# Designing a minibinder for RsfS

The starting design is a helical minibinder of 63 residues that rests its first two helices, and the loop between them, against the bacterial ribosomal silencing factor RsfS. All structures and binding changes here come from computation on predicted interfaces, not from measurement.

Target sequence: MKKIKDELQDKSSFELVTICVKAALDTKAEDLVVLDVRELSSFTDYFVIMSGRSSRHVQGLAEALEKAMRSKRISAAKAEGIQEGMWVLLDFADVVVHIFYHEQRSFYDLEGLWHDAPRVEINES

Starting binder sequence: GEEELLRFLDELERRERRDGLGPRAIEIVLEGIEQVVPEELKELVRRRAEEAAEERRREARAQ

In silico complex, binder last:
């Protein structure tokens, strides 16, 4: 007999994407892109990529996303690059968030390196 | 070729200090590069990725 079931005790990877996208847009992230890397990366399911207008805005986006995830009871990210604000990486395991100052986004070009990854359409209505 | 890859890896190392990249960011770039390089160059890319992962473990242990 199936007792309880299969519902979500933890949030699905896509639900995490949705939380990130909302917080990013509320904090005025620029050029938001979500890549589905489930078939390409052995480490994570999605990249959420965005830009900030300045290193301070990049830091603000990082803070907003961490706060949003914490309010949904998601474990804190393993984070890199917050102090510099040039490329902040927030590793939430099933989702990795990339927050770039615009020059660094162009140089590292993750979207080009991962060009085979489907882009996820985000419908925020 | 190999020469272009090595130049990119050198520039990545230089930017690592300037941009404050951690090992996870480096691993992700190198995983992406491995997707697009010829088979004969993938081992060089994998070795660099292993170095980044080891650096991350060493930093975690220093805590």
């Amino acid at each position: 007999m199936k007792k309880i079931k299969d519902e979500l005790q933890d949030k699905s990877s896509f639900e995490l994407v949705t939380i990130c996208v909302k917080a990013a847009l509320d904090t005025k992230a620029e050029d938001l892109v979500v890549l589905d890397v489930r078939e390409l990366s052995s480490f994570t399911d999605y990249f959420v990529i965005m830009s900030g207008r300045s290193s301070r805005h990049v830091q603000g986006l990082a803070e907003a996303l961490e706060k949003a995830m914490r309010s949904k009871r998601i474990s804190a990210a393993k984070a890199e690059g917050i102090q510099e604000g040039m490329w902040v990486l927030l590793d939430f395991a099933d989702v990795v968030v990339h927050i770039f100052y615009h020059e660094q986004r162009s140089f590292y070009d993750l979207e080009g390196l991962w060009h085979d990854a489907p882009r996820v359409e985000i419908n925020e209505s | 070729g190999e020469e272009e890859l090595l130049r990119f890896l050198d520039e990545l190392e230089r930017r690592e200090r300037r941009d404050g990249l951690g090992p996870r960011a480096i691993e992700i770039v190198l995983e992406g590069i491995e997707q697009v390089v010829p088979e004969e160059l993938k081992e060089l890319v994998r070795r660099r990725a292993e170095e980044a992962a080891e650096e991350r473990r060493r930093e975690a242990r220093a805590q």

The binder's first helix lies along the target's Phe107 and Tyr108, and its loop meets the target's Glu80 and Trp87. Its second helix crosses a largely nonpolar target surface that includes Phe43, Phe47, Leu89 and Trp114. Each design replaces binder residues in the reference, meaning the best design so far, and is compared with it.

1. What follows from changing phenylalanine 8 to tryptophan, arginine 15 to valine and glycine 22 to lysine? Phe8 and Arg15 touch target Phe107, Arg15 also meets target Tyr108, and Gly22's backbone hydrogen-bonds to target Glu80. The combination is predicted to impair binding severely. No reliable bound arrangement emerges, so contacts cannot identify the cause.

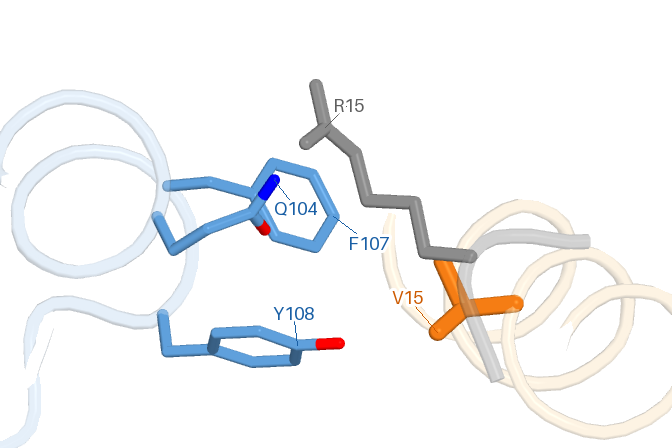
Arginine 15 to valine near target Gln104, Phe107 and Tyr108, with the old side chain gray, the new one orange and target residues blue. Dashes in these pictures mark polar contacts in a single prediction; some don't hold up in repeat predictions, and the text doesn't count them.

2. How about glutamate 11 to isoleucine with aspartate 19 to tyrosine? Glu11 touches target Phe107, while Asp19 meets target Met86 and Gln104 and hydrogen-bonds to target Tyr108. This design is predicted to bind more weakly. Ile11 keeps its partner, but Tyr19 retains only Met86, so the lost hydrogen bond is a plausible cost.

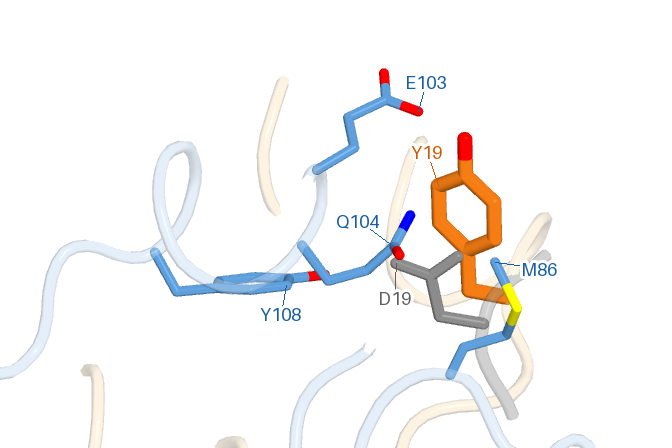
Aspartate 19 to tyrosine, with target Met86, Gln104 and Tyr108.

3. What do glutamate 31 to leucine and glycine 32 to tyrosine do? Glu31 lies against target Phe43 and Trp114, and Gly32 grazes target Leu113 and Trp114. Together they are predicted to impair binding greatly. The binder cannot be placed with confidence; perhaps a ring does not fit where glycine sits.

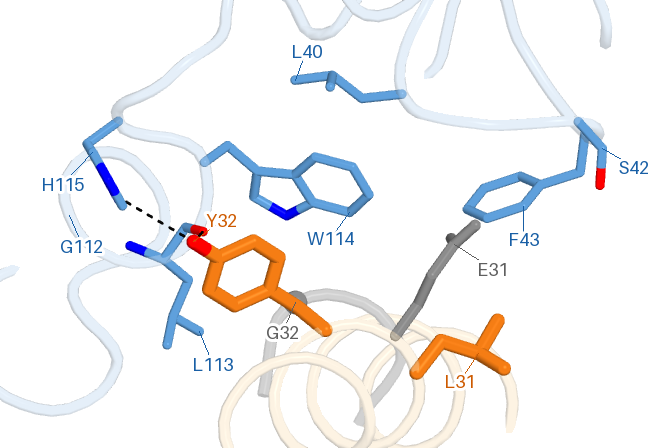
Glycine 32 to tyrosine and glutamate 31 to leucine, near target Phe43, Leu113 and Trp114.

4. What comes of arginine 15 to phenylalanine, leucine 21 to phenylalanine and glycine 22 to arginine? On the target, Arg15 contacts Phe107 and Tyr108, Leu21 contacts Trp87 and Tyr108, and Gly22's backbone bonds to Glu80. Much weaker binding is predicted. The placement is uncertain, leaving crowding at the loop as only a guess.

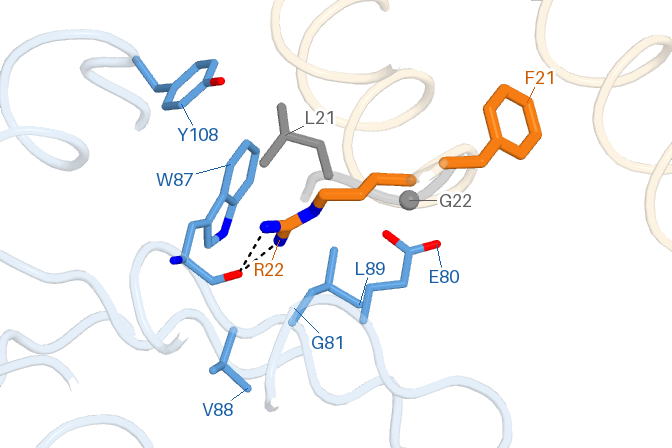
Glycine 22 to arginine and leucine 21 to phenylalanine, beside target Glu80, Trp87 and Tyr108.

5. How does the second helix take isoleucine 28 to leucine and glutamate 31 to leucine? Ile28 sits against target Phe47 and His98, and Glu31 against target Phe43 and Trp114. The pair is predicted to impair binding. Leu28 trades His98 for Phe43, while Leu31 keeps both partners. Either altered branching at 28 or lost polarity at 31 could be responsible.

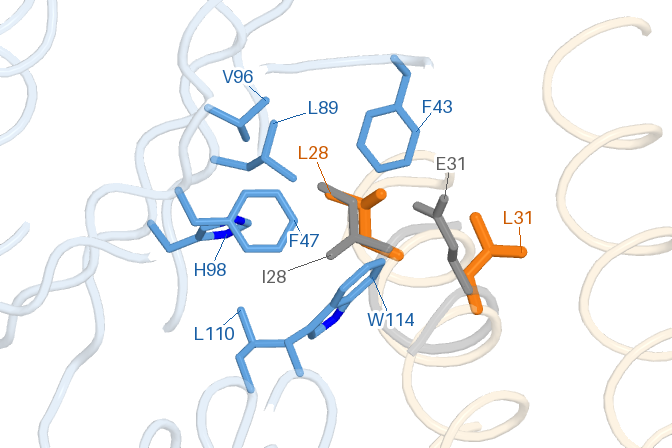
Isoleucine 28 and glutamate 31 to leucine, among target Phe43, Phe47, His98 and Trp114.

6. What happens with leucine 21 to isoleucine, glycine 22 to asparagine and alanine 25 to glutamine? Leu21 touches target Trp87 and Tyr108, Ala25 also meets Trp87, and the backbones of Gly22 and Ala25 bond to target Glu80. The result is predicted to bind more weakly. Asn22 hydrogen-bonds to Glu80 and Gln25 to Trp87's backbone, but Ile21 loses Tyr108. The binder's Asp19 and Arg24 also lose hydrogen bonds, which may outweigh the new ones.

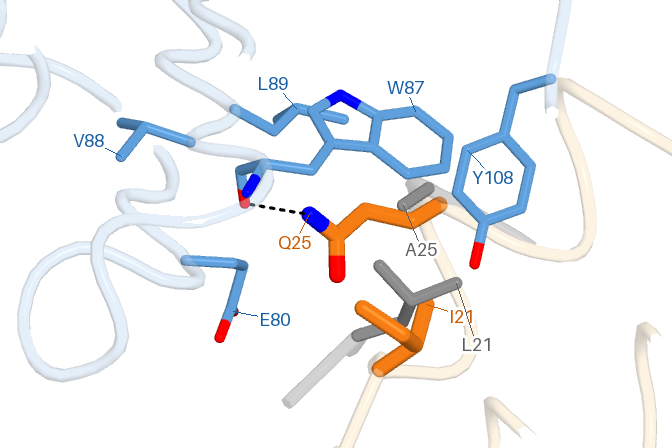
Alanine 25 to glutamine and leucine 21 to isoleucine, with target Glu80, Trp87, Leu89 and Tyr108.

7. Does changing aspartate 19 to asparagine and isoleucine 28 to leucine matter? Asp19 hydrogen-bonds to target Tyr108, and Ile28 rests on target Phe47 and His98. These replacements are predicted to impair binding sharply. There is no dependable model of the complex to explain why, but preserving side-chain size is evidently no guarantee.

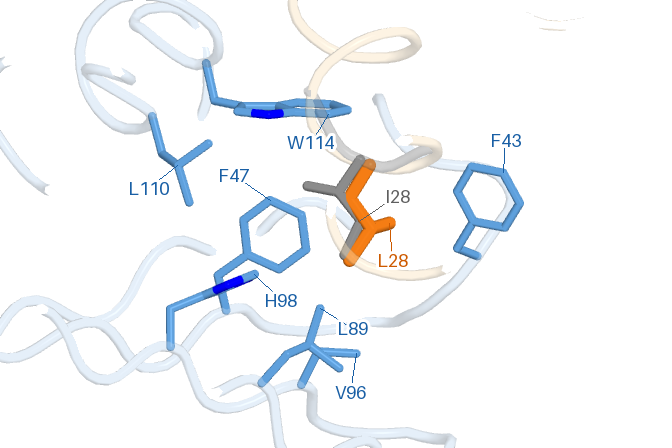
Isoleucine 28 to leucine, surrounded by target Phe43, Phe47 and His98.

8. What is the effect of arginine 24 to leucine with valine 29 to leucine? Arg24 lies against target Phe43 and Leu89 and forms a salt bridge with target Asp91, while Val29 touches target Trp87. This design is predicted to bind far more tightly and becomes the reference. Leu24 keeps those neighbors and a backbone bond to target Glu80, without the salt bridge, and Leu29 reaches target Tyr108. The binder's Glu27 gains contact with Phe43. Leucine probably suits these largely nonpolar surroundings, though neither replacement is tested alone.

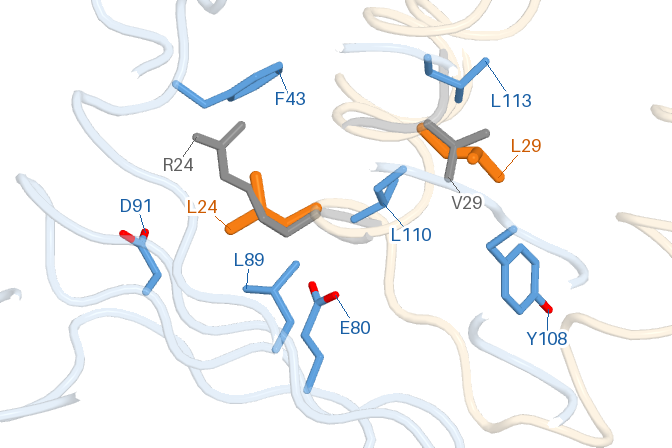
Arginine 24 and valine 29 to leucine, with target Phe43, Leu89, Asp91 and Tyr108.

9. How do arginine 15 to lysine, glutamate 27 to glycine and glutamate 31 to proline fare? In the new reference, Arg15 forms a salt bridge with target Glu103, Glu27 touches target Phe43, and Glu31 hydrogen-bonds to target Ser41 and Ser42. They are predicted to impair binding greatly. Lys15 lacks the bridge, Gly27 hardly reaches Phe43, and Pro31 makes no lasting contact. Glycine and proline may also destabilize the helix.

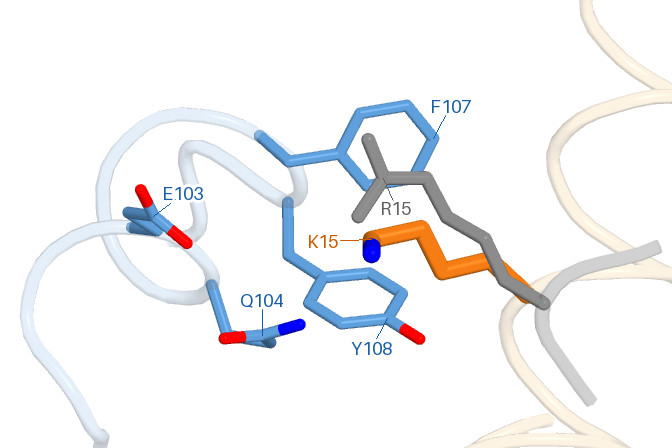
Arginine 15 to lysine, near target Glu103, Gln104, Phe107 and Tyr108.

10. What about arginine 15 to glutamine with glutamine 35 to leucine? Arg15 meets target Glu103 and Phe107, whereas Gln35 only brushes target Leu40 and Trp114. The binder is predicted to hold much more weakly. Leu35 settles against Trp114 and Gln15 keeps Phe107, but salt bridges to Glu103 vanish from binder positions 15 and 18. The binder's Asp19 also loses a hydrogen bond to target Gln104. The added nonpolar contact seemingly fails to compensate here.

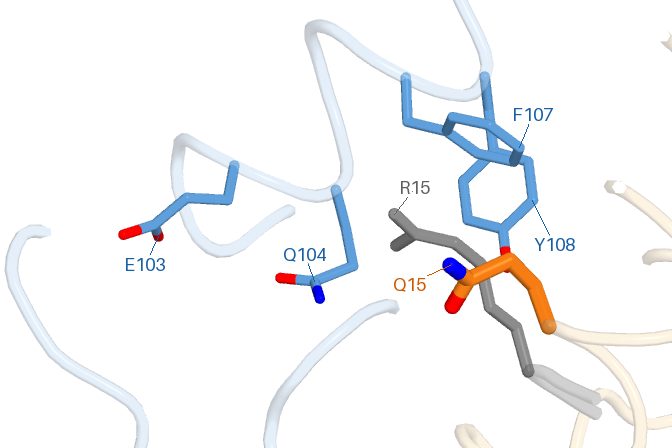
Arginine 15 to glutamine, beside target Glu103, Gln104 and Phe107.

11. Where do aspartate 19 to lysine, leucine 21 to threonine and glycine 32 to methionine lead? On the target, Asp19 bonds to Gln104 and Tyr108, Leu21 touches Trp87 and Tyr108, and Gly32 skims Leu113 and Trp114. The set is predicted to impair binding severely. No trustworthy placement results, so charge reversal, a smaller loop side chain and added bulk all remain possible causes.

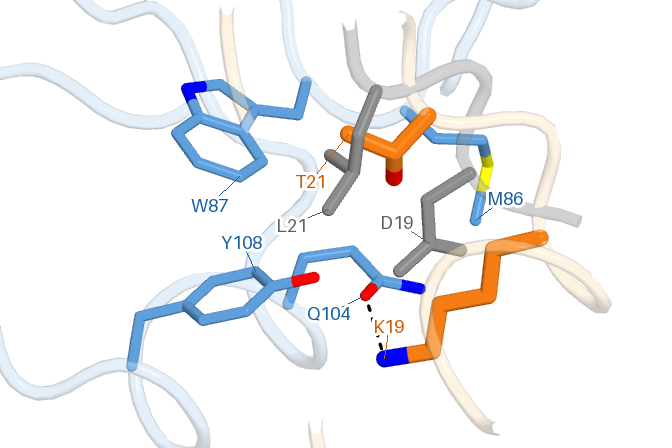
Aspartate 19 to lysine and leucine 21 to threonine, with target Met86, Trp87, Gln104 and Tyr108.

12. What results from arginine 15 to glutamine, proline 23 to aspartate and isoleucine 28 to arginine? Arg15 pairs with target Glu103, Pro23 grazes target Glu80, and Ile28 nestles among target Phe43, Phe47, His98 and Trp114. This design is predicted to bind more weakly. The backbones of Gln15 and Asp23 bond to target Tyr108 and Glu80 respectively, but the Glu103 bridges go and Arg28 loses Trp114. A charge in that aromatic pocket may be costly.

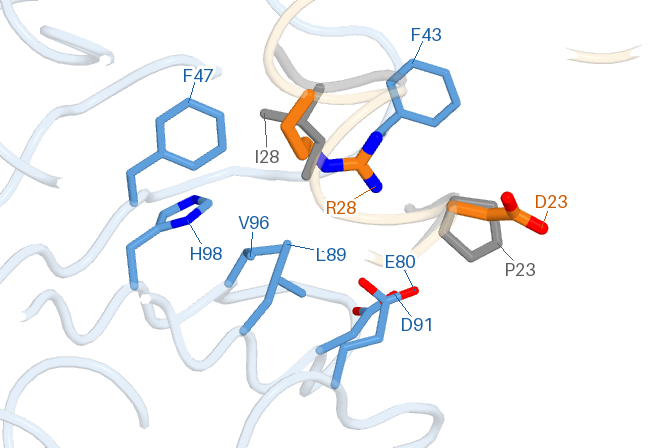
Isoleucine 28 to arginine and proline 23 to aspartate, near target Phe43, Phe47, Glu80 and His98.

13. How does the interface respond to leucine 24 to glycine, glutamate 27 to tryptophan and glutamate 31 to tyrosine? All three old residues touch target Phe43, with Leu24 also on target Leu89 and Glu31 bonded to target Ser41 and Ser42. Binding is predicted to be far weaker. The complex cannot be modelled reliably, though removing both leucine's bulk and Glu31's carboxylate could explain the decline.

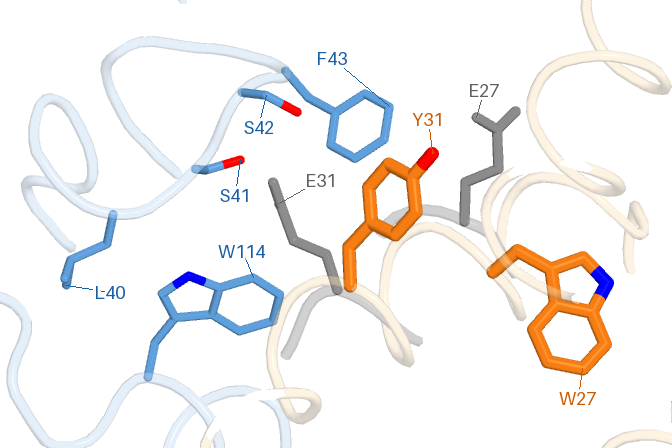
Glutamate 31 to tyrosine and glutamate 27 to tryptophan, laid onto the reference's pose near target Ser41, Ser42, Phe43 and Trp114.

14. What changes with leucine 29 to isoleucine and glutamine 35 to leucine? Leu29 leans on target Tyr108, and Gln35 scarcely meets target Leu40 and Trp114. The pair is predicted to impair binding. Yet Ile29 keeps Tyr108 and adds target Leu113, while Leu35 rests on Trp114. The contacts do not explain this result.

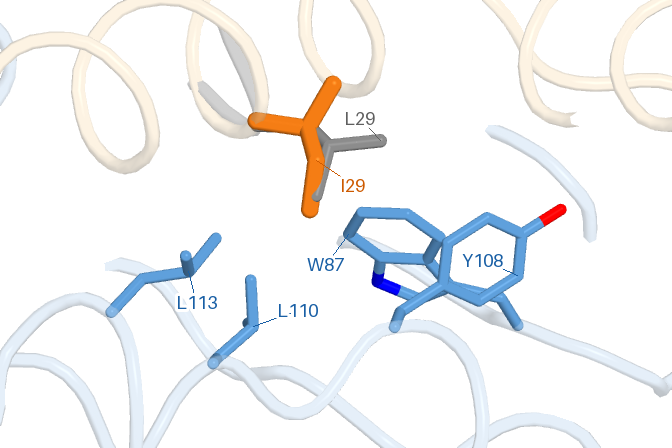
Leucine 29 to isoleucine, among target Trp87, Tyr108 and Leu113.

15. What do arginine 15 to glutamine, glutamate 16 to alanine and leucine 21 to methionine bring? Arg15 meets target Glu103 and Phe107, Glu16 has no consistent partner, and Leu21 touches target Trp87 and Tyr108. The trio is predicted to improve binding, and this design becomes the reference. The backbones of Gln15 and Ala16 hydrogen-bond to Tyr108, Met21 lies against target Glu80 and Trp87, and binder Gly20 bonds backbone to backbone with target Gly81. A closer fit may offset the lost salt bridges. Gln15 also appears in two designs with weaker predicted binding, so its value probably depends on its companions.

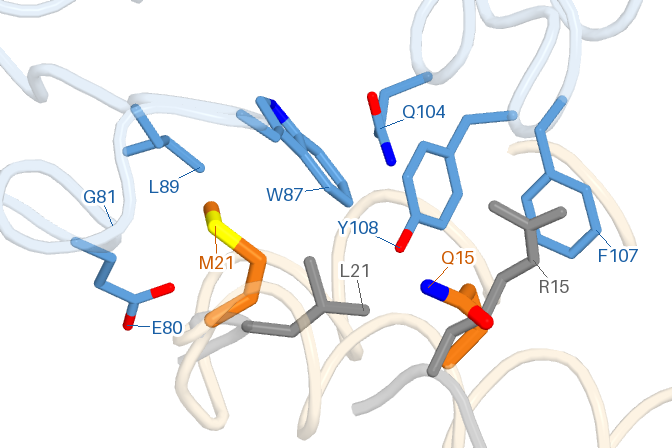
Arginine 15 to glutamine and leucine 21 to methionine, with target Glu80, Gly81, Trp87, Phe107 and Tyr108.

16. How do leucine 12 to phenylalanine and alanine 16 to leucine compare? Both old residues touch target Tyr108, and Leu12 also meets target Phe107. The design is predicted to bind more weakly. Leu16 adds target Trp87, but Phe12 loses Tyr108, and binder Gly20 loses its bond to target Gly81. The larger side chains may prop the binder away.

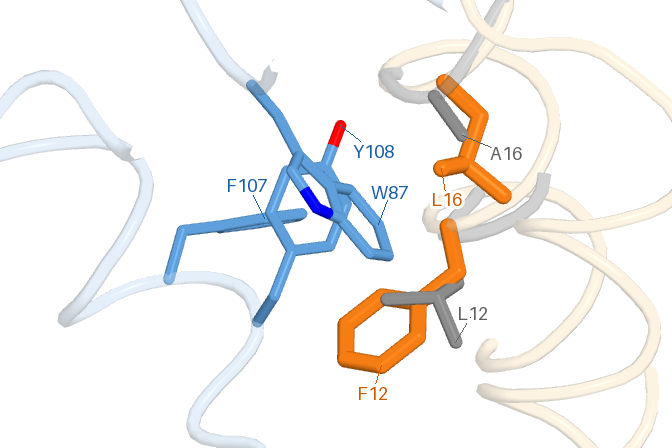
Alanine 16 to leucine and leucine 12 to phenylalanine, beside target Trp87, Phe107 and Tyr108.

17. What follows from glutamate 27 to aspartate, leucine 29 to valine and glutamate 59 to asparagine? Glu27 touches target Phe43, Leu29 now spans target Trp87 and Tyr108, and Glu59, in the third helix, grazes target Lys78. These replacements are predicted to impair binding greatly. Asp27 keeps Phe43, Val29 loses Tyr108, and Asn59 has no stable contact. Leucine's reach at 29 likely matters, although it is not isolated here.

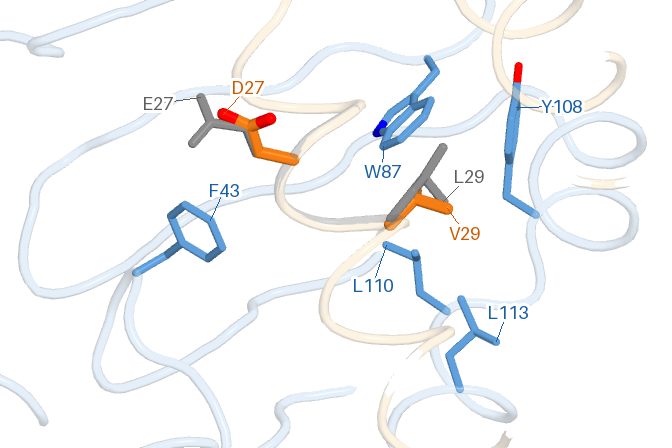
Leucine 29 to valine and glutamate 27 to aspartate, near target Phe43, Trp87 and Tyr108.

The best design overall is design 15, which has a confidently modelled interface and is predicted to bind far more tightly than the start. It carries arginine 15 to glutamine, glutamate 16 to alanine, leucine 21 to methionine, arginine 24 to leucine and valine 29 to leucine.

Final binder sequence: GEEELLRFLDELERQARRDGMGPLAIEILLEGIEQVVPEELKELVRRRAEEAAEERRREARAQ

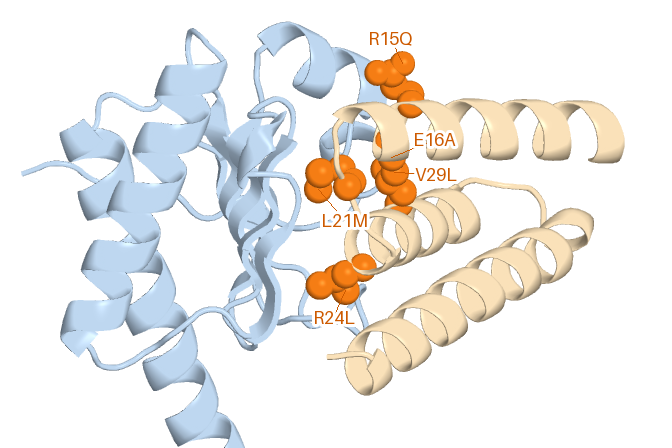
The final complex, with the target pale blue, the binder pale orange and side chains that differ from the start as orange spheres.

Against RsfS, the predictions favor an aliphatic center on the binder's second helix: Leu24 against target Phe43 and Leu89, Ile28 in the aromatic pocket around target Phe47, and Leu29 across target Trp87 and Tyr108. On the first helix they favor Leu12, Gln15 and a small Ala16 beside target Phe107 and Tyr108, followed by a flexible Met21 in the loop. Polar anchors frame this surface, with binder Asp19 bonding to target Tyr108, binder Glu31 to target Ser41 and Ser42, and the backbone around the loop to target Glu80 and Gly81.

The predictions disfavor designs that replace Asp19, Ile28 or Glu31, enlarge Gly22 or Gly32, add bulk at 12 and 16, or introduce glycine or proline along the second helix's contact face. Because every replacement comes with others, these preferences are firmer for the combinations than for any single position.